Designing a minibinder against a thiamine-binding protein domain

How does a small protein grip a site that is part backbone, part grease and part charge? The target, a thiamine-binding protein domain-containing protein from the TACK group, presents a strand with backbone groups available for hydrogen bonding. Beside it lies a helix with hydrophobic side chains, and charged residues surround both.

Target sequence: MAKMVVSLSVTPLGTGSTHLSSYVRAATEVLRELGVKYRTAAGFTDIELDDYATLAEILKRIEARLEAMGVKRLDYIIKIDRRMDQELTIEGKIAKVER

Starting binder sequence: NYYQIFDDPSIPPDEEEGEEAPYSASFILRIVTNEPPKDEPGSVSDDDSEEELREKIFEALKESLSEKIAERRAERAAKQVKEFLDALKEARAN

Predicted complex (target, then binder):
Amino acid sequence: MAKMVVSLSVTPLGTGSTHLSSYVRAATEVLRELGVKYRTAAGFTDIELDDYATLAEILKRIEARLEAMGVKRLDYIIKIDRRMDQELTIEGKIAKVER
Amino acid sequence: NYYQIFDDPSIPPDEEEGEEAPYSASFILRIVTNEPPKDEPGSVSDDDSEEELREKIFEALKESLSEKIAERRAERAAKQVKEFLDALKEARAN
Repeated sequence: MAKMVVSLSVTPLGTGSTHLSSYVRAATEVLRELGVKYRTAAGFTDIELDDYATLAEILKRIEARLEAMGVKRLDYIIKIDRRMDQELTIEGKIAKVER
Repeated sequence: NYYQIFDDPSIPPDEEEGEEAPYSASFILRIVTNEPPKDEPGSVSDDDSEEELREKIFEALKESLSEKIAERRAERAAKQVKEFLDALKEARAN
């Protein structure tokens, strides 16, 4: 019943590269493989999730992918909004601020 | 790992729904992997005992809010933050 919207930003540190698109693509592939609903914006990706175990698995898989690509340090910013009294969706949150 | 915990200021205090939405929570977590923990407000460590972790989460959330709203909001969010950190620890152990 309860759902959450997670806004996730993942920044590889210490790569020496300003070309981050391959890292962002790899992180996005984890979301696709897990079948979660997501929407990528300029600074964050919004994700609809049911539980923290799935979020933890997302982070674990992202870490593994980026580590395999040579990234040794990741800076995550994770904004979680969980409602137990109503269903929470990405579109619902956007509609609330665009009125 | 280095962790920082904040209340999310973009989610307004739930005064009208506080008693009627007791399980709702919002928060921000910053994690820097493979970074040594720092001894500073709002930071927690993988090495914290269960009691230390709960206390640090609660104080971090409470400090970022006005005192009138802070205790109820921080208590609800602390349960959620702790649940998420436990899930992270479990996932990484496998």

The 94-residue binder pairs its second strand with the target's strand and rests its second helix against the target's helix. All structures and binding outcomes here are computed, and none is measured in an experiment. Each design mutates the parent sequence, meaning the best binder so far.

1. What happens to binding in the Phe27→Leu, Leu29→Pro design? Prediction: It likely drops sharply, and the parent sequence stays. These binder strand positions normally form backbone hydrogen bonds with target Ile80 and Ile78, and the Phe27 ring leans on Ile80. The mutant cannot be placed reliably on the target. Proline lacks an amide hydrogen and may break the strand pairing, though losing the ring could also matter.

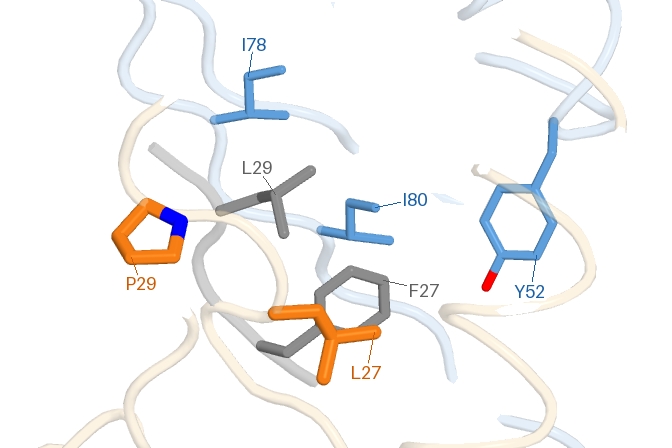
Phe27→Leu and Leu29→Pro, with old side chains in gray, new ones in orange, and target Tyr52, Ile78 and Ile80 in blue. Only one of the repeated predictions is pictured each time, with dashes for its possible hydrogen bonds; the description keeps to bonds found in a majority of the models.

2. Do Ile11→His and Glu35→Tyr strengthen binding? Prediction: No, modelled binding stays about the same, and neither loop mutation is kept. Binder Ile11 only grazes the target, and histidine finds no lasting partner. Binder Tyr35 lies against target Arg73 where glutamate makes a salt bridge, so aromatic packing may compensate for the lost charge pair.

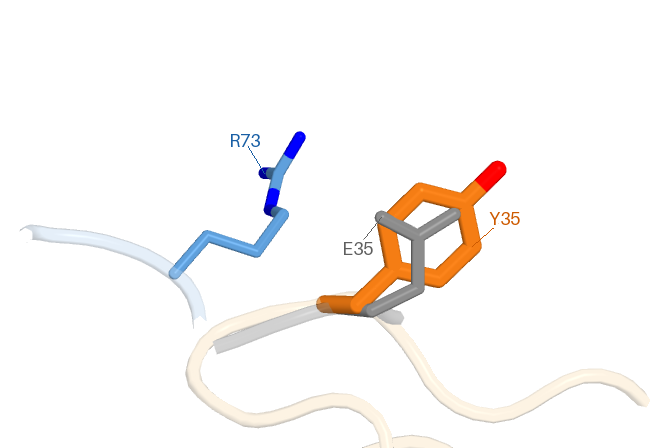
Glu35→Tyr beside target Arg73.

3. What do Arg30→Leu and Leu88→Pro do to the interaction? Prediction: They are expected to loosen it greatly, and both are discarded. In the parent sequence, strand residue Arg30 forms a salt bridge with target Asp75, while helix residue Leu88 touches target Ala56 and Leu59. No dependable bound arrangement emerges for the mutant. Proline plausibly disrupts the helix, but this design cannot separate the two mutations.

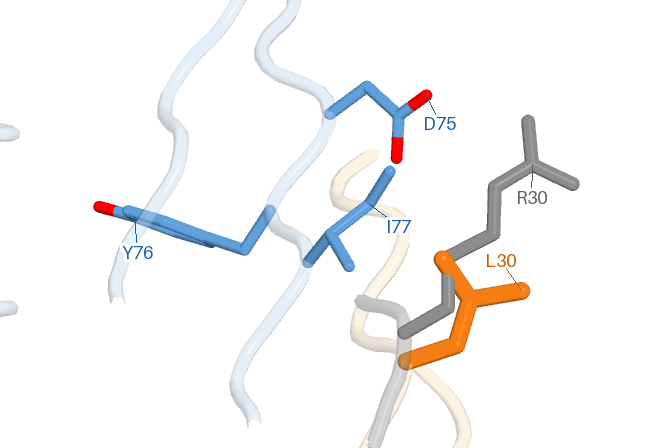
Arg30→Leu with target Asp75, Tyr76 and Ile77.

4. Should we worry that Asp14→Glu and Asn34→Glu might spoil binding? Prediction: No, they are predicted to enhance it, and both enter the parent sequence. Binder loop position 14 has no stable contact before or after. At loop position 34, hydrogen bonds with target Lys72 and Arg73 give way to packing and a salt bridge with Arg73. An acid suits this basic patch, but contacts also shift along the binder's strand and helix, and neither mutation can take sole credit.

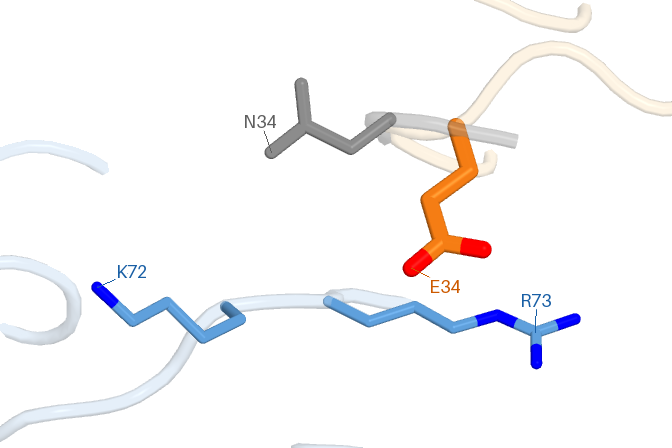
Asn34→Glu near target Lys72 and Arg73.

5. Does Ala87→Ile hurt binding? Prediction: No, computed binding is essentially unchanged, and alanine stays. On the binder helix, isoleucine keeps the contact with target Tyr52 and also reaches Ala53, while binder Ala91 loses its packing against target Ala56. The gain and loss may cancel.

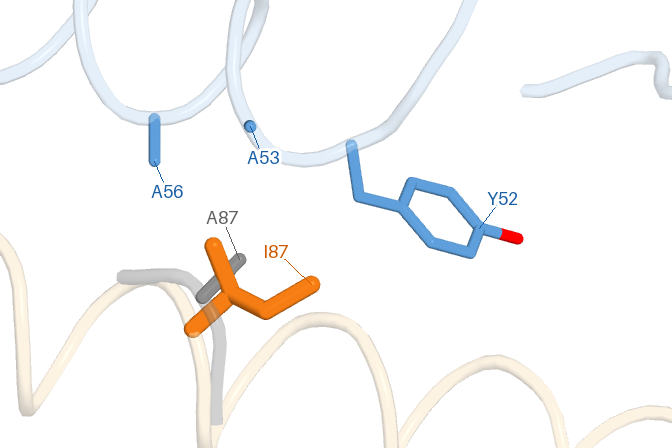
Ala87→Ile facing target Tyr52, Ala53 and Ala56.

6. How does binding respond to Leu29→Lys with Ala91→Leu? Prediction: It likely falls steeply, so neither is kept. Binder Leu29 pairs its backbone with target Ile78, while binder Ala91 sits against target Ala56 and accepts a backbone hydrogen bond from Lys60. The mutant's placement is too uncertain to give new contacts. Lysine may bring charge into hydrophobic surroundings, or leucine may crowd the two helices.

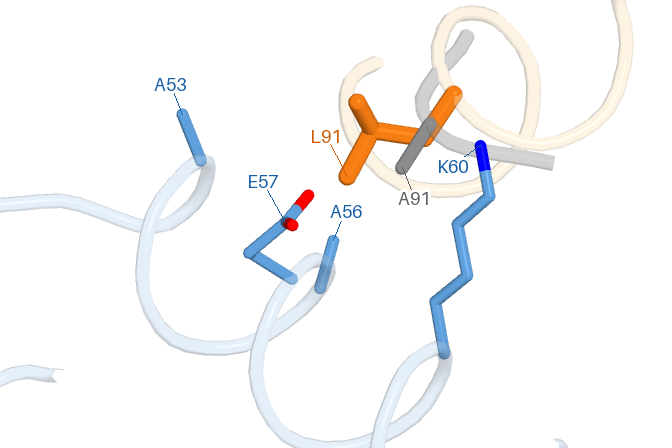
Ala91→Leu with target Ala53, Ala56, Glu57 and Lys60.

7. Do Ser24→Phe and Arg30→Leu strengthen the binder's hold? Prediction: No, the predicted hold is about the same, and the parent sequence stands. On the binder strand, Phe24 rests on target Arg83, which serine only brushes. Binder Leu30 keeps arginine's contact with target Ile77 but gives up the Asp75 salt bridge. That bridge seems dispensable here, which points to the helix proline as the likelier problem in design 3.

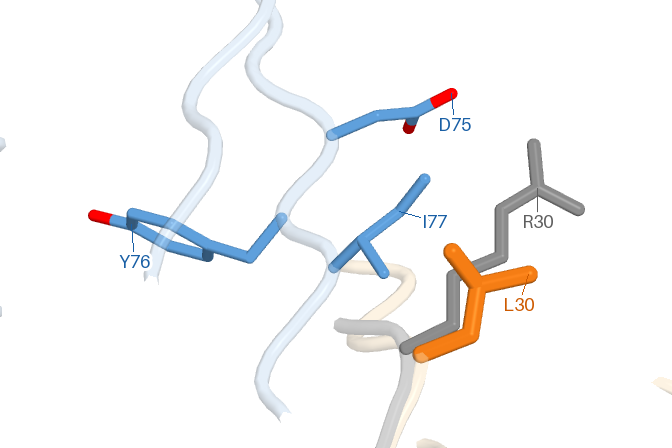
Arg30→Leu opposite target Asp75, Tyr76 and Ile77.

8. What effect do Ile31→Leu and Phe84→Ser have on the interaction? Prediction: They loosen the modelled interaction severely, and both are dropped. Binder Ile31 hydrogen-bonds to the backbone of target Tyr76 and packs against that residue. Binder Phe84 nestles among target Tyr52, Leu55, Ala56 and Leu59. The mutant yields no trustworthy complex. Small, polar serine would probably leave that hydrophobic patch uncovered, although the strand mutation could contribute.

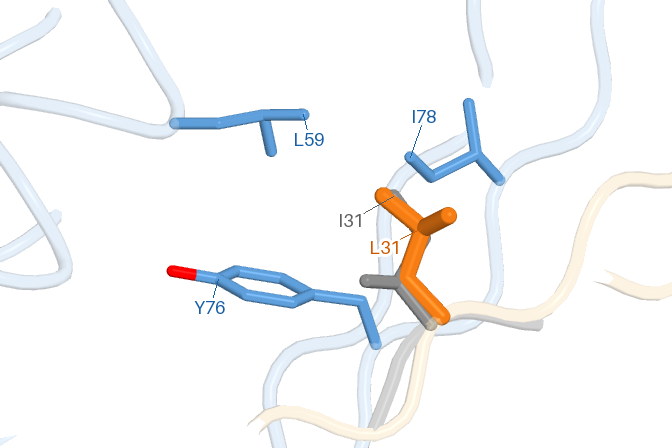
Ile31→Leu among target Leu59, Tyr76 and Ile78.

9. Should we worry that Phe27→Arg and Glu83→Trp might spoil binding? Prediction: Yes, binding is predicted to worsen greatly, and neither is carried forward. Binder Phe27 lies against target Ile80, while binder Glu83 touches target Tyr52 and pairs its charge with Arg82. Where the mutant would sit is unclear. Adding a positive charge and removing a negative one near a target arginine may be unfavorable, as may tryptophan's bulk.

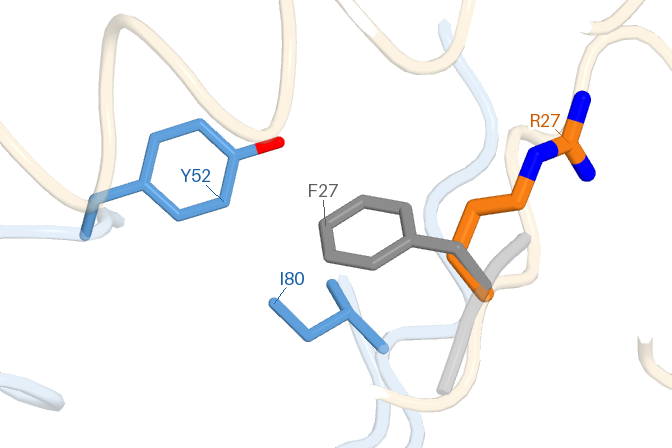
Phe27→Arg near target Tyr52 and Ile80.

10. Do Tyr23→Thr and Ile31→Leu harm binding? Prediction: No, expected binding hardly moves, and the parent sequence is retained. Binder Thr23 preserves the loop's backbone hydrogen bond with target Met84 and its contact with Asp85. Binder Leu31 engages target Tyr76 as isoleucine does. Since leucine appears acceptable here, Phe84→Ser becomes the main suspect in design 8.

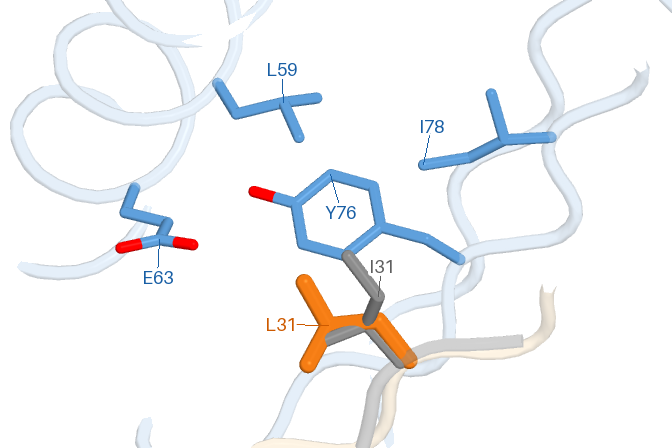
Ile31→Leu with target Leu59, Glu63, Tyr76 and Ile78.

11. What happens to binding with Pro22→Glu and Gln80→Met? Prediction: It likely goes down, so both are set aside. Binder loop position 22 has no lasting target contact in either form. On the binder helix, Gln80 hydrogen-bonds to target Tyr52 and Arg82, whereas methionine merely packs against them. Losing the side-chain amide is a plausible cause, though replacing proline could also make the loop floppier.

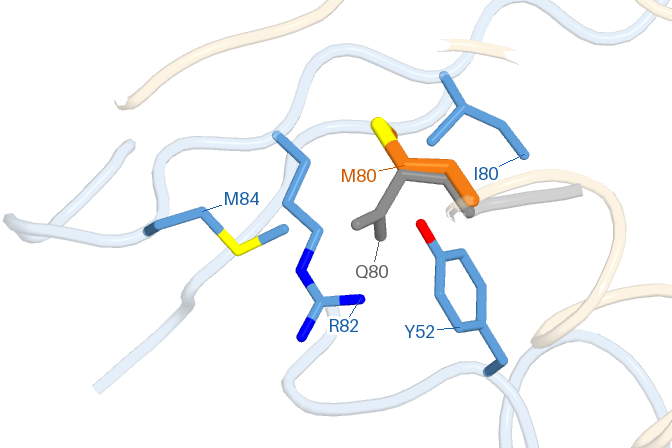
Gln80→Met with target Tyr52, Ile80, Arg82 and Met84.

12. Does Gln80→Trp strengthen binding? Prediction: No, computed binding gets weaker, and glutamine stays. Tryptophan spreads over target Tyr52, Ile80, Arg82 and Met84 but loses glutamine's hydrogen bonds. Binder Asp8 and Ser10 also lose contacts with target Lys79. This single mutation suggests that well-placed polar groups matter more here than covered surface.

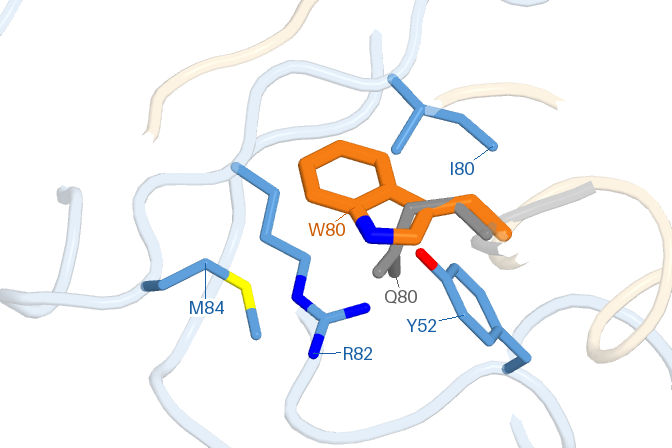
Gln80→Trp with target Tyr52, Ile80, Arg82 and Met84.

13. What do Glu83→Leu and Phe84→Tyr do to the interaction? Prediction: They are expected to loosen it drastically, and neither is kept. The mutant has no reliable position on the target, so any explanation rests on the parent's contacts. Leucine cannot reproduce the salt bridge from binder Glu83 to target Arg82. Tyrosine may push a hydroxyl into the greasy patch around target Leu55 and Leu59, where it would lack a hydrogen-bonding partner.

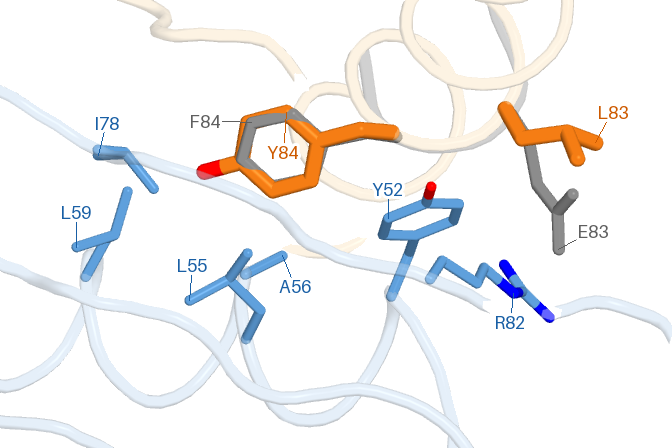
Glu83→Leu and Phe84→Tyr with target Tyr52, Leu55, Ala56, Leu59, Ile78 and Arg82.

14. Should we worry that Ala25→Trp might spoil binding? Prediction: No, it seems to leave modelled binding alone, and alanine remains. This binder strand position meets target Arg82 through a backbone hydrogen bond, which tryptophan preserves. The salt bridge from binder Glu83 to that arginine disappears, so its loss alone probably does not explain designs 9 and 13.

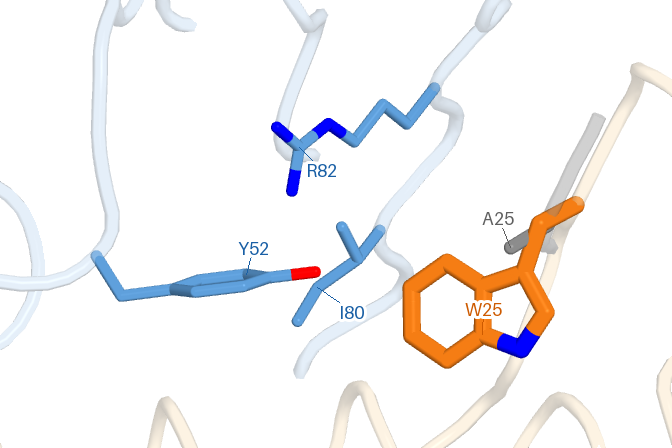
Ala25→Trp near target Tyr52, Ile80 and Arg82.

15. Does Glu67→Pro hurt binding? Prediction: No, it is predicted to help greatly, and it joins the parent sequence. Position 67 lies in the binder's second helix, where neither residue makes a persistent target contact. Elsewhere, binder Arg30 and Phe84 lose packing against target Asp75 and Leu59, respectively, so the contacts do not explain the gain. Proline might alter the helix's shape, but that is conjecture.

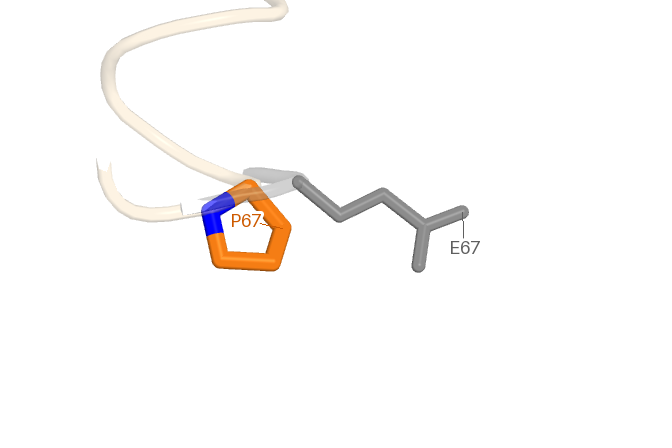
Glu67→Pro, with no target residue near enough to draw.

16. How does binding respond to Ser26→Val with Glu34→Asn? Prediction: It likely stays put, as does the parent sequence. On the binder strand, valine rests against target Asp81, which serine scarcely reaches. Binder Asn34 trades glutamate's packing against target Arg73 for the original hydrogen bonds with Lys72 and Arg73. The target loop appears to accept either residue, a caution against crediting design 4 to charge alone.

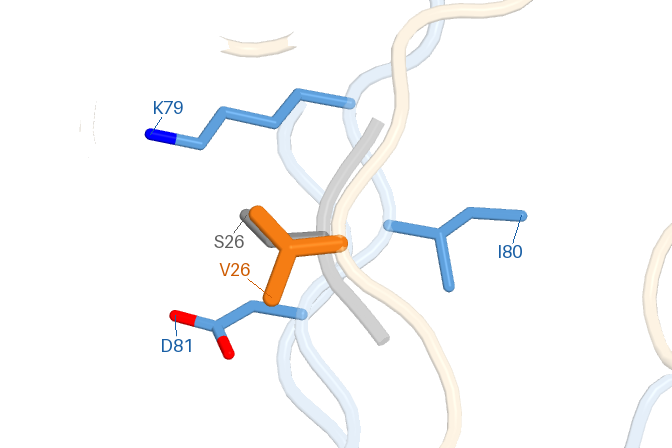
Ser26→Val opposite target Lys79, Ile80 and Asp81.

17. Do Ile11→Leu and Arg30→Lys strengthen binding? Prediction: No, predicted binding gets much weaker, and both are discarded. Binder position 11 has no stable target contact either way, and Lys30 retains arginine's salt bridge with target Asp75 and its contact with Ile77. Binder Val32 loses its packing against Asp75, but that hardly accounts for so large a drop. The cause remains unclear.

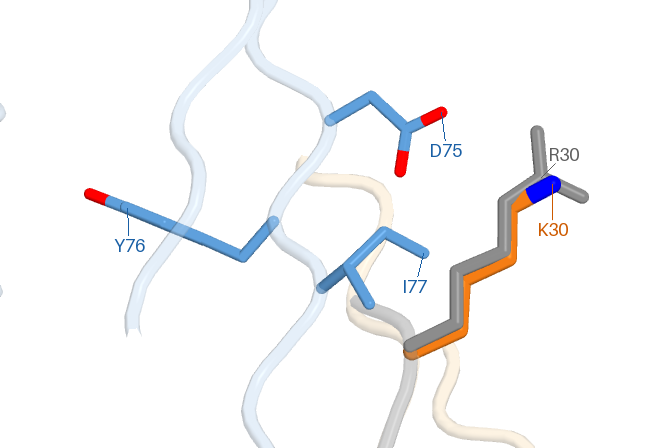
Arg30→Lys with target Asp75, Tyr76 and Ile77.

18. What effect do Ser43→Ala and Gln80→Asn have on the interaction? Prediction: They tighten the computed interaction, and both are kept. Binder loop position 43 has no lasting target contact before or after. Binder Asn80 retains glutamine's hydrogen bonds to target Tyr52 and Arg82 and still lies against the tyrosine. A shorter amide may sacrifice less freedom on binding, but the contacts do not reveal which mutation helps.

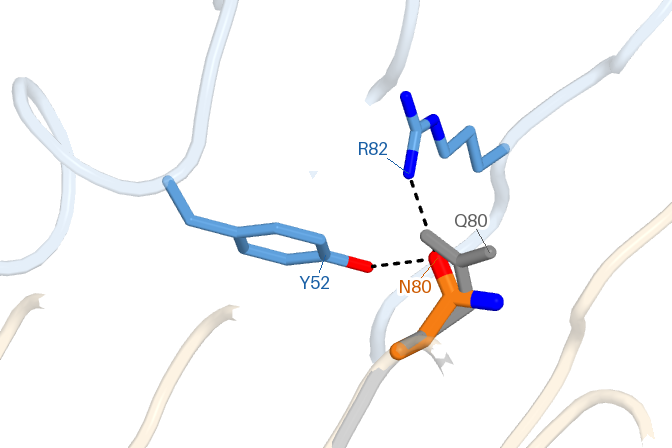
Gln80→Asn beside target Tyr52 and Arg82.

Design 18 is the best overall and is predicted to bind far better than the starting binder. It carries Asp14→Glu, Asn34→Glu, Ser43→Ala, Glu67→Pro and Gln80→Asn.

Final binder sequence: NYYQIFDDPSIPPEEEEGEEAPYSASFILRIVTEEPPKDEPGAVSDDDSEEELREKIFEALKESLSPKIAERRAERAAKNVKEFLDALKEARAN

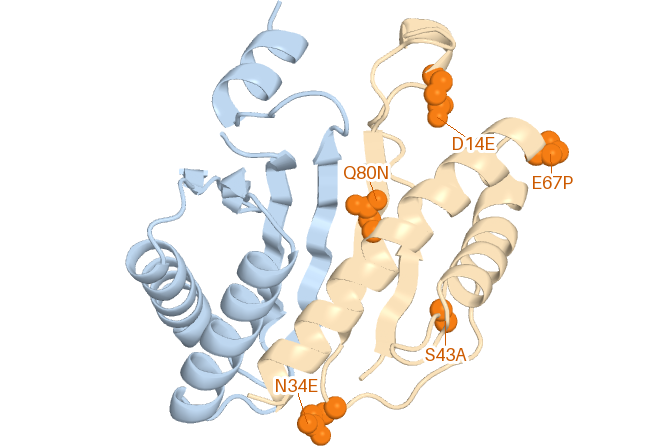
The final complex, with the target in pale blue, the binder in pale orange and the mutated side chains as orange spheres.

What does this target want from a binder? The predictions favor a strand whose positions 25, 27, 29 and 31, followed by loop residue Thr33, pair with the backbone of target Arg82, Ile80, Ile78, Tyr76 and Leu74. They favor hydrophobic side chains at binder positions 27, 29 and 31, with helix residues Phe84, Leu88 and Ala91 covering the target's helix. At binder position 80, an amide that hydrogen-bonds to target Tyr52 and Arg82 fares better than a hydrophobic group.

Around this core, the best design pairs binder Asp8, Arg30, Glu35, Glu83 and Arg92 with opposite charges, though several of these bridges seem replaceable. Pro67 is strongly favored despite making no direct contact.

The predictions advise caution with proline at binder positions 29 or 88, positive charge at 27 or 29, a hydroxyl at 84, and the seemingly mild combination of Leu11 and Lys30. Each of these warnings comes from a design with two mutations, so the blame on any one residue is an inference.